Nanobody variants against a Desulfobulbales WGR domain

The target was a WGR domain-containing protein from Desulfobulbales: MIFKKRTYFECIIPEENRRAFYEITIGQDLFGYIIIRHWGRIGTKGQPKKQQRFVEEDEMLIEFERLYNERVKHQYVPRLRKKRK

The starting nanobody, numbered sequentially along the chain, was: EVQLLESGGGEVQPGGSLRLSCAASGFTISGEFMSWYRQAPGKQREWVSTIFYDDDTLYAESVKGRFTISRDNAKNTLYLQMSSLRAEDTAVYYCAKYKPGGPTGGRSYDELYYWGQGTLVTVKP

The two are predicted to dock like this:
Amino acid sequence: MIFKKRTYFECIIPEENRRAFYEITIGQDLFGYIIIRHWGRIGTKGQPKKQQRFVEEDEMLIEFERLYNERVKHQYVPRLRKKRK
Amino acid sequence: EVQLLESGGGEVQPGGSLRLSCAASGFTISGEFMSWYRQAPGKQREWVSTIFYDDDTLYAESVKGRFTISRDNAKNTLYLQMSSLRAEDTAVYYCAKYKPGGPTGGRSYDELYYWGQGTLVTVKP
């Protein structure tokens, strides 16, 4: 990849037994711009990664901003990735 | 109410430098995505640079190594330091903040972002 940025979130709400992670990776390779999403319960492998491709960089950035804001709206907090067992 | 006010534009010779400022009010710039766009006469708005919630930065290929985006959280102000300016950098420069809510598909830039009024940068031929 020419560039790569990872944003890792957690949503931990013990009253709801919620221990979720969500990771968004944006980047550029030889074929264009990509977003890769990965989520699940903290401590598990989570769901299979989902990939979206974009022709233009600003298209990728607009979608990343939307995804970021959606996570924050649902009480996800950006963090350094941590593994809890 | 979100407001953005750009300043620092002007005329400059090729190879010169300018620093643009964007004073923000109605929100705290720290922890936000902030972008610079530009629009040359007769052209579509063009993405220039973004500073991310964590201060990581990205630049359009045409400006890499010449422009630097930054912010001063105490002054609630976004900056674009431009150097090695070229005739093709002539444009109105806008700072932008993503406007959350509403559908993103099919929306124009005016619907996706809060914008300032812009500041003109002219690089003499």
């Amino acid at each position: 990849m020419i560039f790569k940025k990872r944003t890792y979130f957690e949503c931990i709400i013990p009253e709801e037994n919620r221990r979720a992670f969500y990771e968004i990776t944006i980047g550029q390779d030889l074929f264009g711009y990509i977003i890769i999403r990965h989520w699940g319960r903290i401590g598990t492998k989570g769901q299979p990664k989902k990939q979206q491709r974009f022709v233009e960089e600003d298209e990728m950035l607009i979608e990343f901003e939307r995804l970021y804001n959606e996570r924050v709206k649902h009480q996800y907090v950006p963090r350094l990735r941590k593994k809890r067992k | 109410e979100v407001q953005l006010l750009e300043s620092g534009g002007g005329e400059v010779q090729p190879g010169g430098s300018l620093r643009l400022s964007c004073a923000a009010s109605g929100f705290t710039i720290s922890g936000e995505f902030m972008s610079w766009y530009r629009q040359a006469p007769g052209k579509q708005r063009e993405w220039v640079s973004t500073i991310f919630y964590d201060d990581d930065t990205l630049y359009a290929e045409s400006v890499k190594g010449r422009f630097t985006i930054s912010r001063d959280n105490a002054k609630n102000t976004l900056y674009l330091q431009m150097s090695s300016l070229r005739a093709e950098d002539t444009a109105v420069y806008y700072c932008a903040k993503y406007k959350p809510g509403g559908p993103t598909g099919g929306r124009s830039y005016d619907e996706l972002y809060y914008w300032g009024q812009g500041t003109l940068v002219t690089v003499k031929p």

The site combined a helical stretch of the target, from Glu57 to Asn69, with the strand residues Phe3, Lys5, Thr7 and Ile26. The nanobody's CDR1, CDR3 and framework Trp47 lay against the helix, while CDR2 reached across to the strands. All structures and effects on binding described here came from computation, not experiment.

The first variant had isoleucine in place of Leu58, a CDR2 residue that rested against the target's Phe3. It underperformed the starting design in silico. No reliable pose emerged, but branching next to the backbone may have suited this spot poorly. The starting sequence remained the working design.

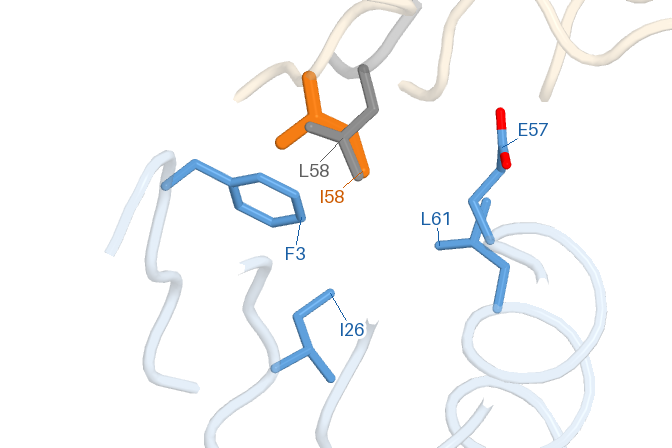
Isoleucine (orange) in place of Leu58 (gray), with target Phe3, Ile26, Glu57 and Leu61 in blue. In every panel, a dashed line is a polar contact in that particular model; the text follows the consensus of the predictions, so the two can differ.

Arginine went in place of both Phe33 in CDR1, which lay against target Phe64, Glu65 and Tyr68, and Thr104 in CDR3, which touched target Arg66. Predicted affinity fell sharply. The complex could not be modelled with confidence; a charge among aromatic rings or repulsion from the target's arginine could each have been responsible.

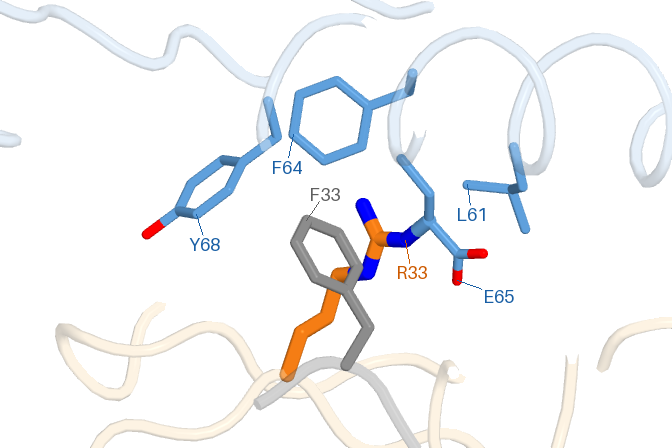
Arginine in place of Phe33, near target Leu61, Phe64, Glu65 and Tyr68.

Two CDR3 swaps came together: valine in place of Gly102, which had no stable contact with the target, and arginine in place of Tyr109, which hydrogen-bonded to target Asp58. This variant far outperformed the start in silico and became the working design. Arg109 formed a salt bridge with target Asp58 and leaned on target Ile62, while Val102 made no lasting contact. Charge pairing with the acidic end of the helix was the likelier cause, though neither swap was tried alone.

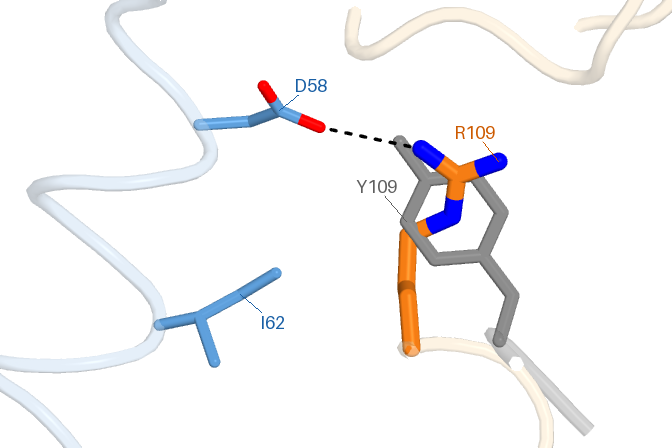
Arginine in place of Tyr109, with target Asp58 and Ile62.

Valine in place of Phe33 changed the side chain facing target Phe64, Glu65 and Tyr68. The swap was predicted to be very harmful. Of those three, valine reached only Glu65, which suggested that it was too short to cover the two aromatic rings.

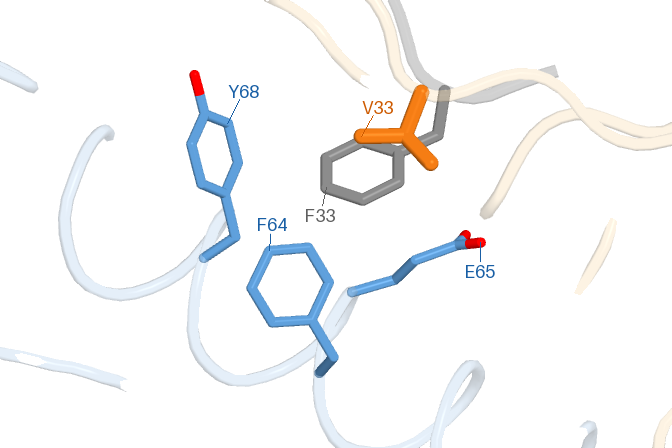
Valine in place of Phe33, beside target Phe64, Glu65 and Tyr68.

In CDR2, tyrosine was tried in place of Phe52, whose ring sat among target Lys5, Ile26, Leu61 and Phe64. A large decrease in predicted affinity followed. There was no dependable pose, but this mostly nonpolar pocket may have offered the added hydroxyl neither room nor a hydrogen-bond partner.

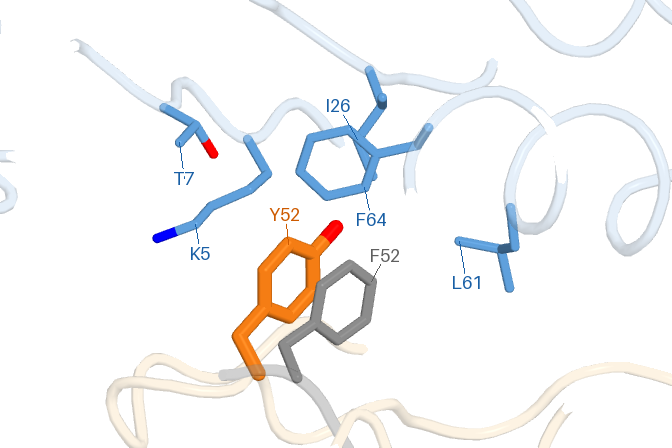
Tyrosine in place of Phe52, among target Lys5, Thr7, Ile26, Leu61 and Phe64.

Another variant combined histidine in place of Phe33 with methionine in place of Phe52, replacing two rings that shared the target's Phe64 and touched the residues around it. It underperformed badly in silico. His33 kept the old partners, but Met52 lost target Ile26 and Leu61. The binder's Tyr53 also gave up its hydrogen bond to target Thr7 and touched target Pro78. A poorly filled pocket and histidine's polarity may both have counted.

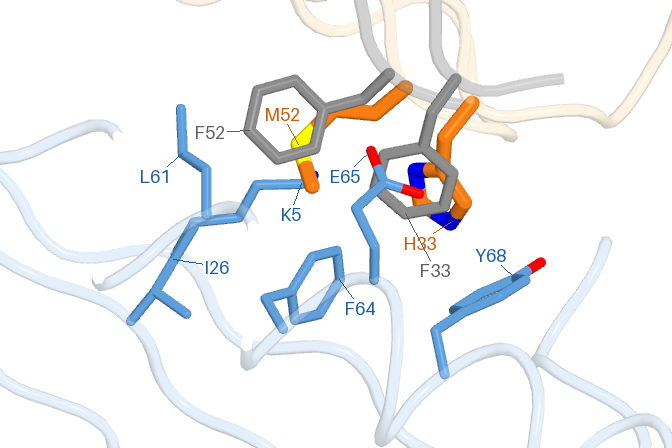
Methionine in place of Phe52 and histidine in place of Phe33, with target Lys5, Ile26, Leu61, Phe64, Glu65 and Tyr68.

Glutamine went in place of Asp54, a CDR2 residue salt-bridged to target Lys5. Predicted affinity decreased. Gln54 found no regular partner, and the nanobody shifted: Phe52 left target Ile26 and Leu61 for Tyr68, Trp47 lost target Asp58, and Leu58 picked up target Lys5 and Ile26. The salt bridge probably helped hold CDR2 in position.

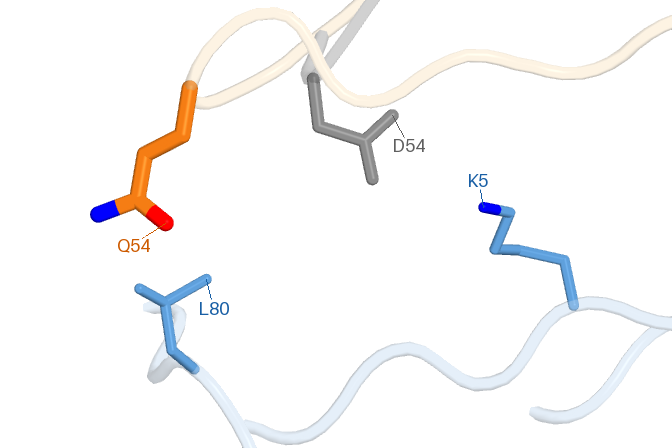
Glutamine in place of Asp54, near target Lys5 and Leu80.

Aspartate in place of Tyr53 was paired with glutamate in place of Thr104. The CDR2 tyrosine had touched target Tyr68 and hydrogen-bonded to target Thr7, and the threonine had met target Arg66. The pair was predicted to be highly harmful. With no trustworthy pose, the loss of aromatic packing was only one possible explanation.

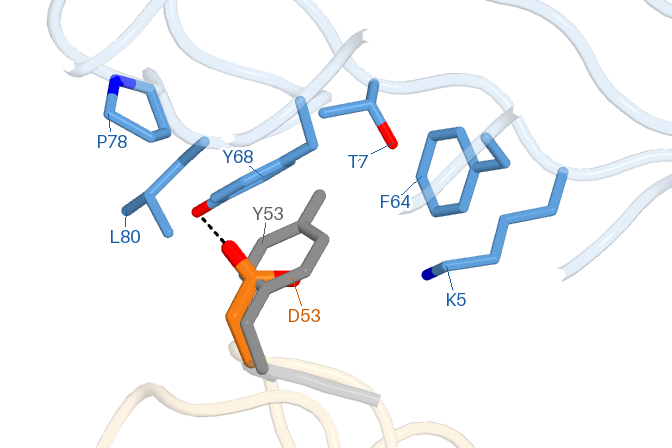
Aspartate in place of Tyr53, with target residues including Thr7, Phe64 and Tyr68.

Tyrosine in place of Phe52, the ring between the target's strands and helix, was next combined with phenylalanine in place of Tyr98, a CDR3 residue against target Glu65 and Arg66. In silico, the variant fell far below the working design. Its placement was uncertain. Tyr52 alone had already been costly, so little could be inferred about Phe98.

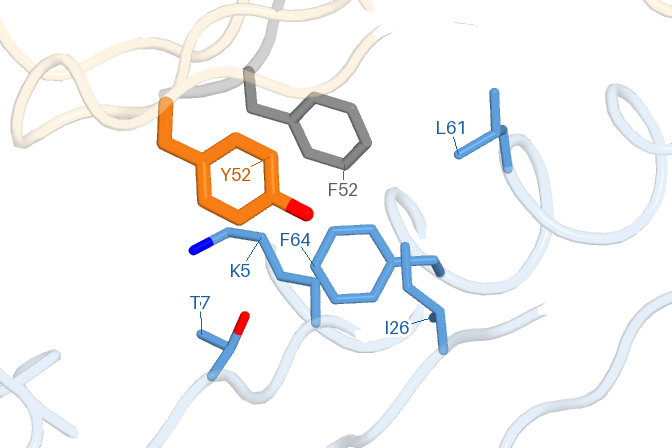
Tyrosine in place of Phe52, shown with target Lys5, Thr7, Ile26, Leu61 and Phe64.

Phenylalanine was put in place of Asp56, the other CDR2 residue salt-bridged to target Lys5. The swap was predicted to be harmless but no real help, and it was not kept. The ring lay against the lysine, while Tyr53 lost its hydrogen bond to target Thr7. Packing along the lysine's carbon chain may have offset the lost charge pair.

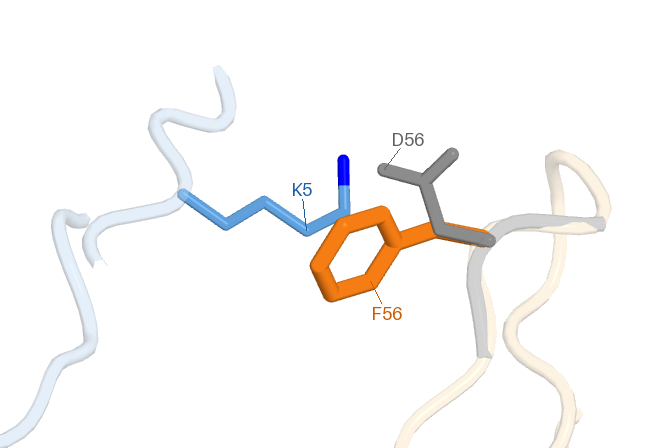
Phenylalanine in place of Asp56, beside target Lys5.

Glutamine in place of Asp54 and threonine in place of Asp56 changed both acidic partners of target Lys5. Predicted affinity dropped steeply. Gln54 touched target Leu80, Thr56 only grazed the lysine, and Phe52 lost target Lys5, Ile26 and Leu61, although Arg109 added packing against target Asp58. Without either acid, CDR2 appeared to sit less securely.

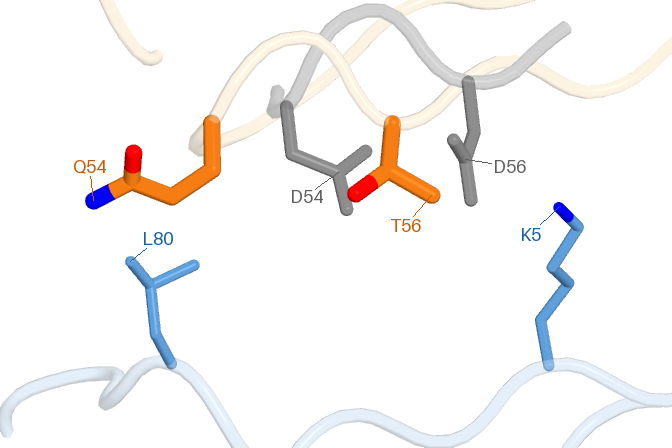
Glutamine in place of Asp54 and threonine in place of Asp56, with target Lys5 and Leu80.

Isoleucine went in place of both Phe33, the neighbour of target Phe64, Glu65 and Tyr68, and Asp56, a partner of target Lys5. The variant greatly underperformed in silico. It gave no convincing pose, though the result with valine, another branched side chain, cast suspicion on position 33.

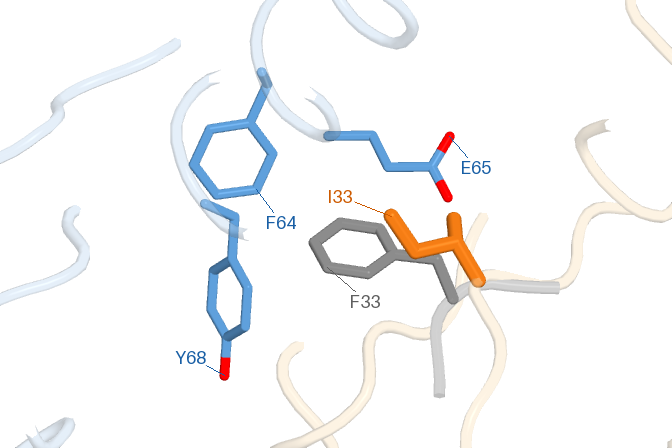
Isoleucine in place of Phe33, near target Phe64, Glu65 and Tyr68.

Tyrosine in place of Asp54 came with asparagine in place of Leu58, altering residues that met target Lys5 and Phe3, respectively. Together they were predicted to do considerable harm. No pose was reliable enough to interpret, but losing a salt bridge and setting a polar amide beside a ring could both have contributed.

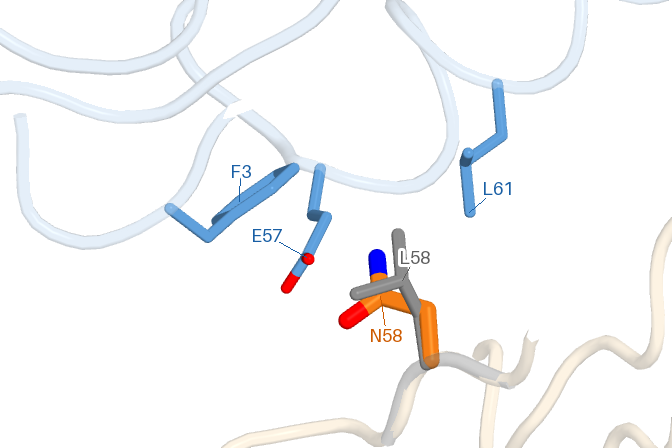
Asparagine in place of Leu58, laid onto the working design's pose, with target Phe3, Glu57 and Leu61.

Leucine in place of Phe33 was combined with tyrosine in place of Asp56. The old ring had covered target Phe64, Glu65 and Tyr68, and the acid had paired with target Lys5. Predicted affinity went down. Leu33 no longer reached target Tyr68, Tyr56 rested on the lysine, and Tyr53 lost its hydrogen bond to target Thr7. Since a ring at 56 had been tolerated, leucine's smaller reach seemed the likelier cause.

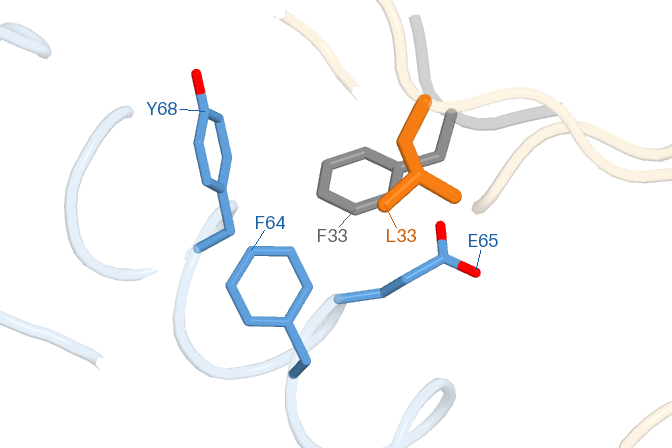
Leucine in place of Phe33, with target Phe64, Glu65 and Tyr68.

Tryptophan in place of Phe33 offered a larger ring to the same target trio of Phe64, Glu65 and Tyr68. The predicted loss of affinity was large. The binding geometry was unresolved, but the indole may have been too bulky for the space.

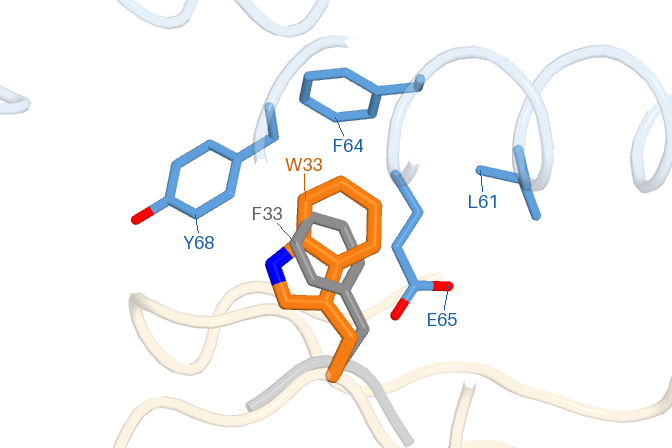
Tryptophan in place of Phe33, near target Leu61, Phe64, Glu65 and Tyr68.

Phenylalanine went in place of Leu58, which had touched target Phe3. Predicted affinity increased greatly, and the swap joined the working design. Phe58 reached target Phe3, Ile26 and Leu61, probably filling out the hydrophobic patch between strands and helix. Elsewhere, the binder's Lys97 gained a salt bridge to target Glu65, though its Glu32 also came near that like charge. Tyr53 traded target Thr7 for Phe64.

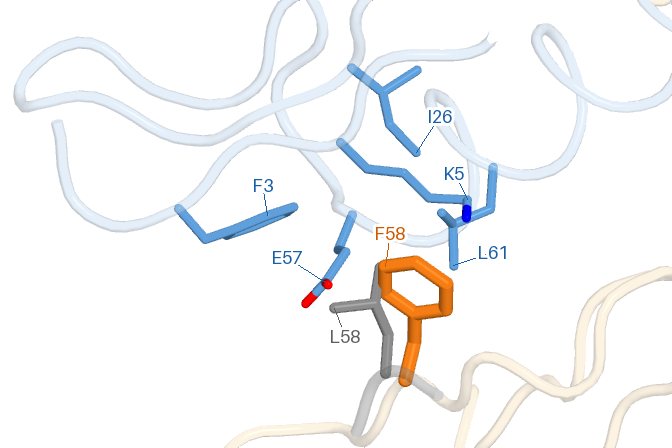
Phenylalanine in place of Leu58, with target Phe3, Lys5, Ile26, Glu57 and Leu61.

The best design overall carried Phe58, Val102 and Arg109, had a confidently modelled interface, and far outperformed the start in silico: EVQLLESGGGEVQPGGSLRLSCAASGFTISGEFMSWYRQAPGKQREWVSTIFYDDDTFYAESVKGRFTISRDNAKNTLYLQMSSLRAEDTAVYYCAKYKPGVPTGGRSRDELYYWGQGTLVTVKP

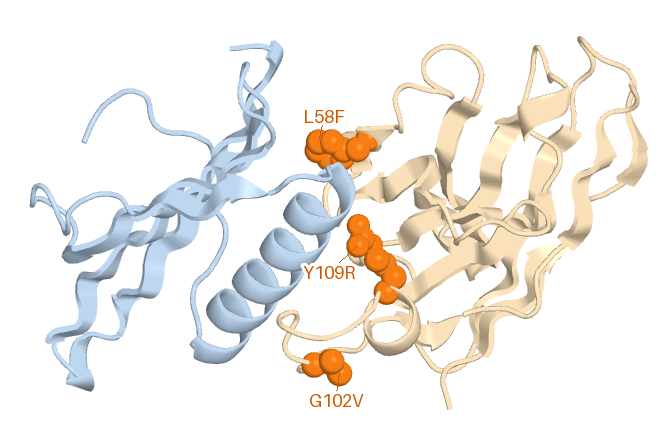
The whole final complex, with the target pale blue, the nanobody pale orange and side chains that differ from the start as orange spheres.

The predictions favored a binder with a core of three phenylalanines: Phe33 against target Phe64 and Tyr68, and Phe52 and Phe58 over target Ile26 and Leu61. Around that core they favored complementary charges, with Asp54 facing target Lys5 and, probably, Arg109 facing target Asp58 and Glu59. Binder position 56 accepted either aspartate or phenylalanine, and Tyr53 seemed worth keeping, though it was never changed alone. They went against smaller, bulkier or polar side chains at 33, an added hydroxyl at 52, loss of the acid at 54, and isoleucine at 58.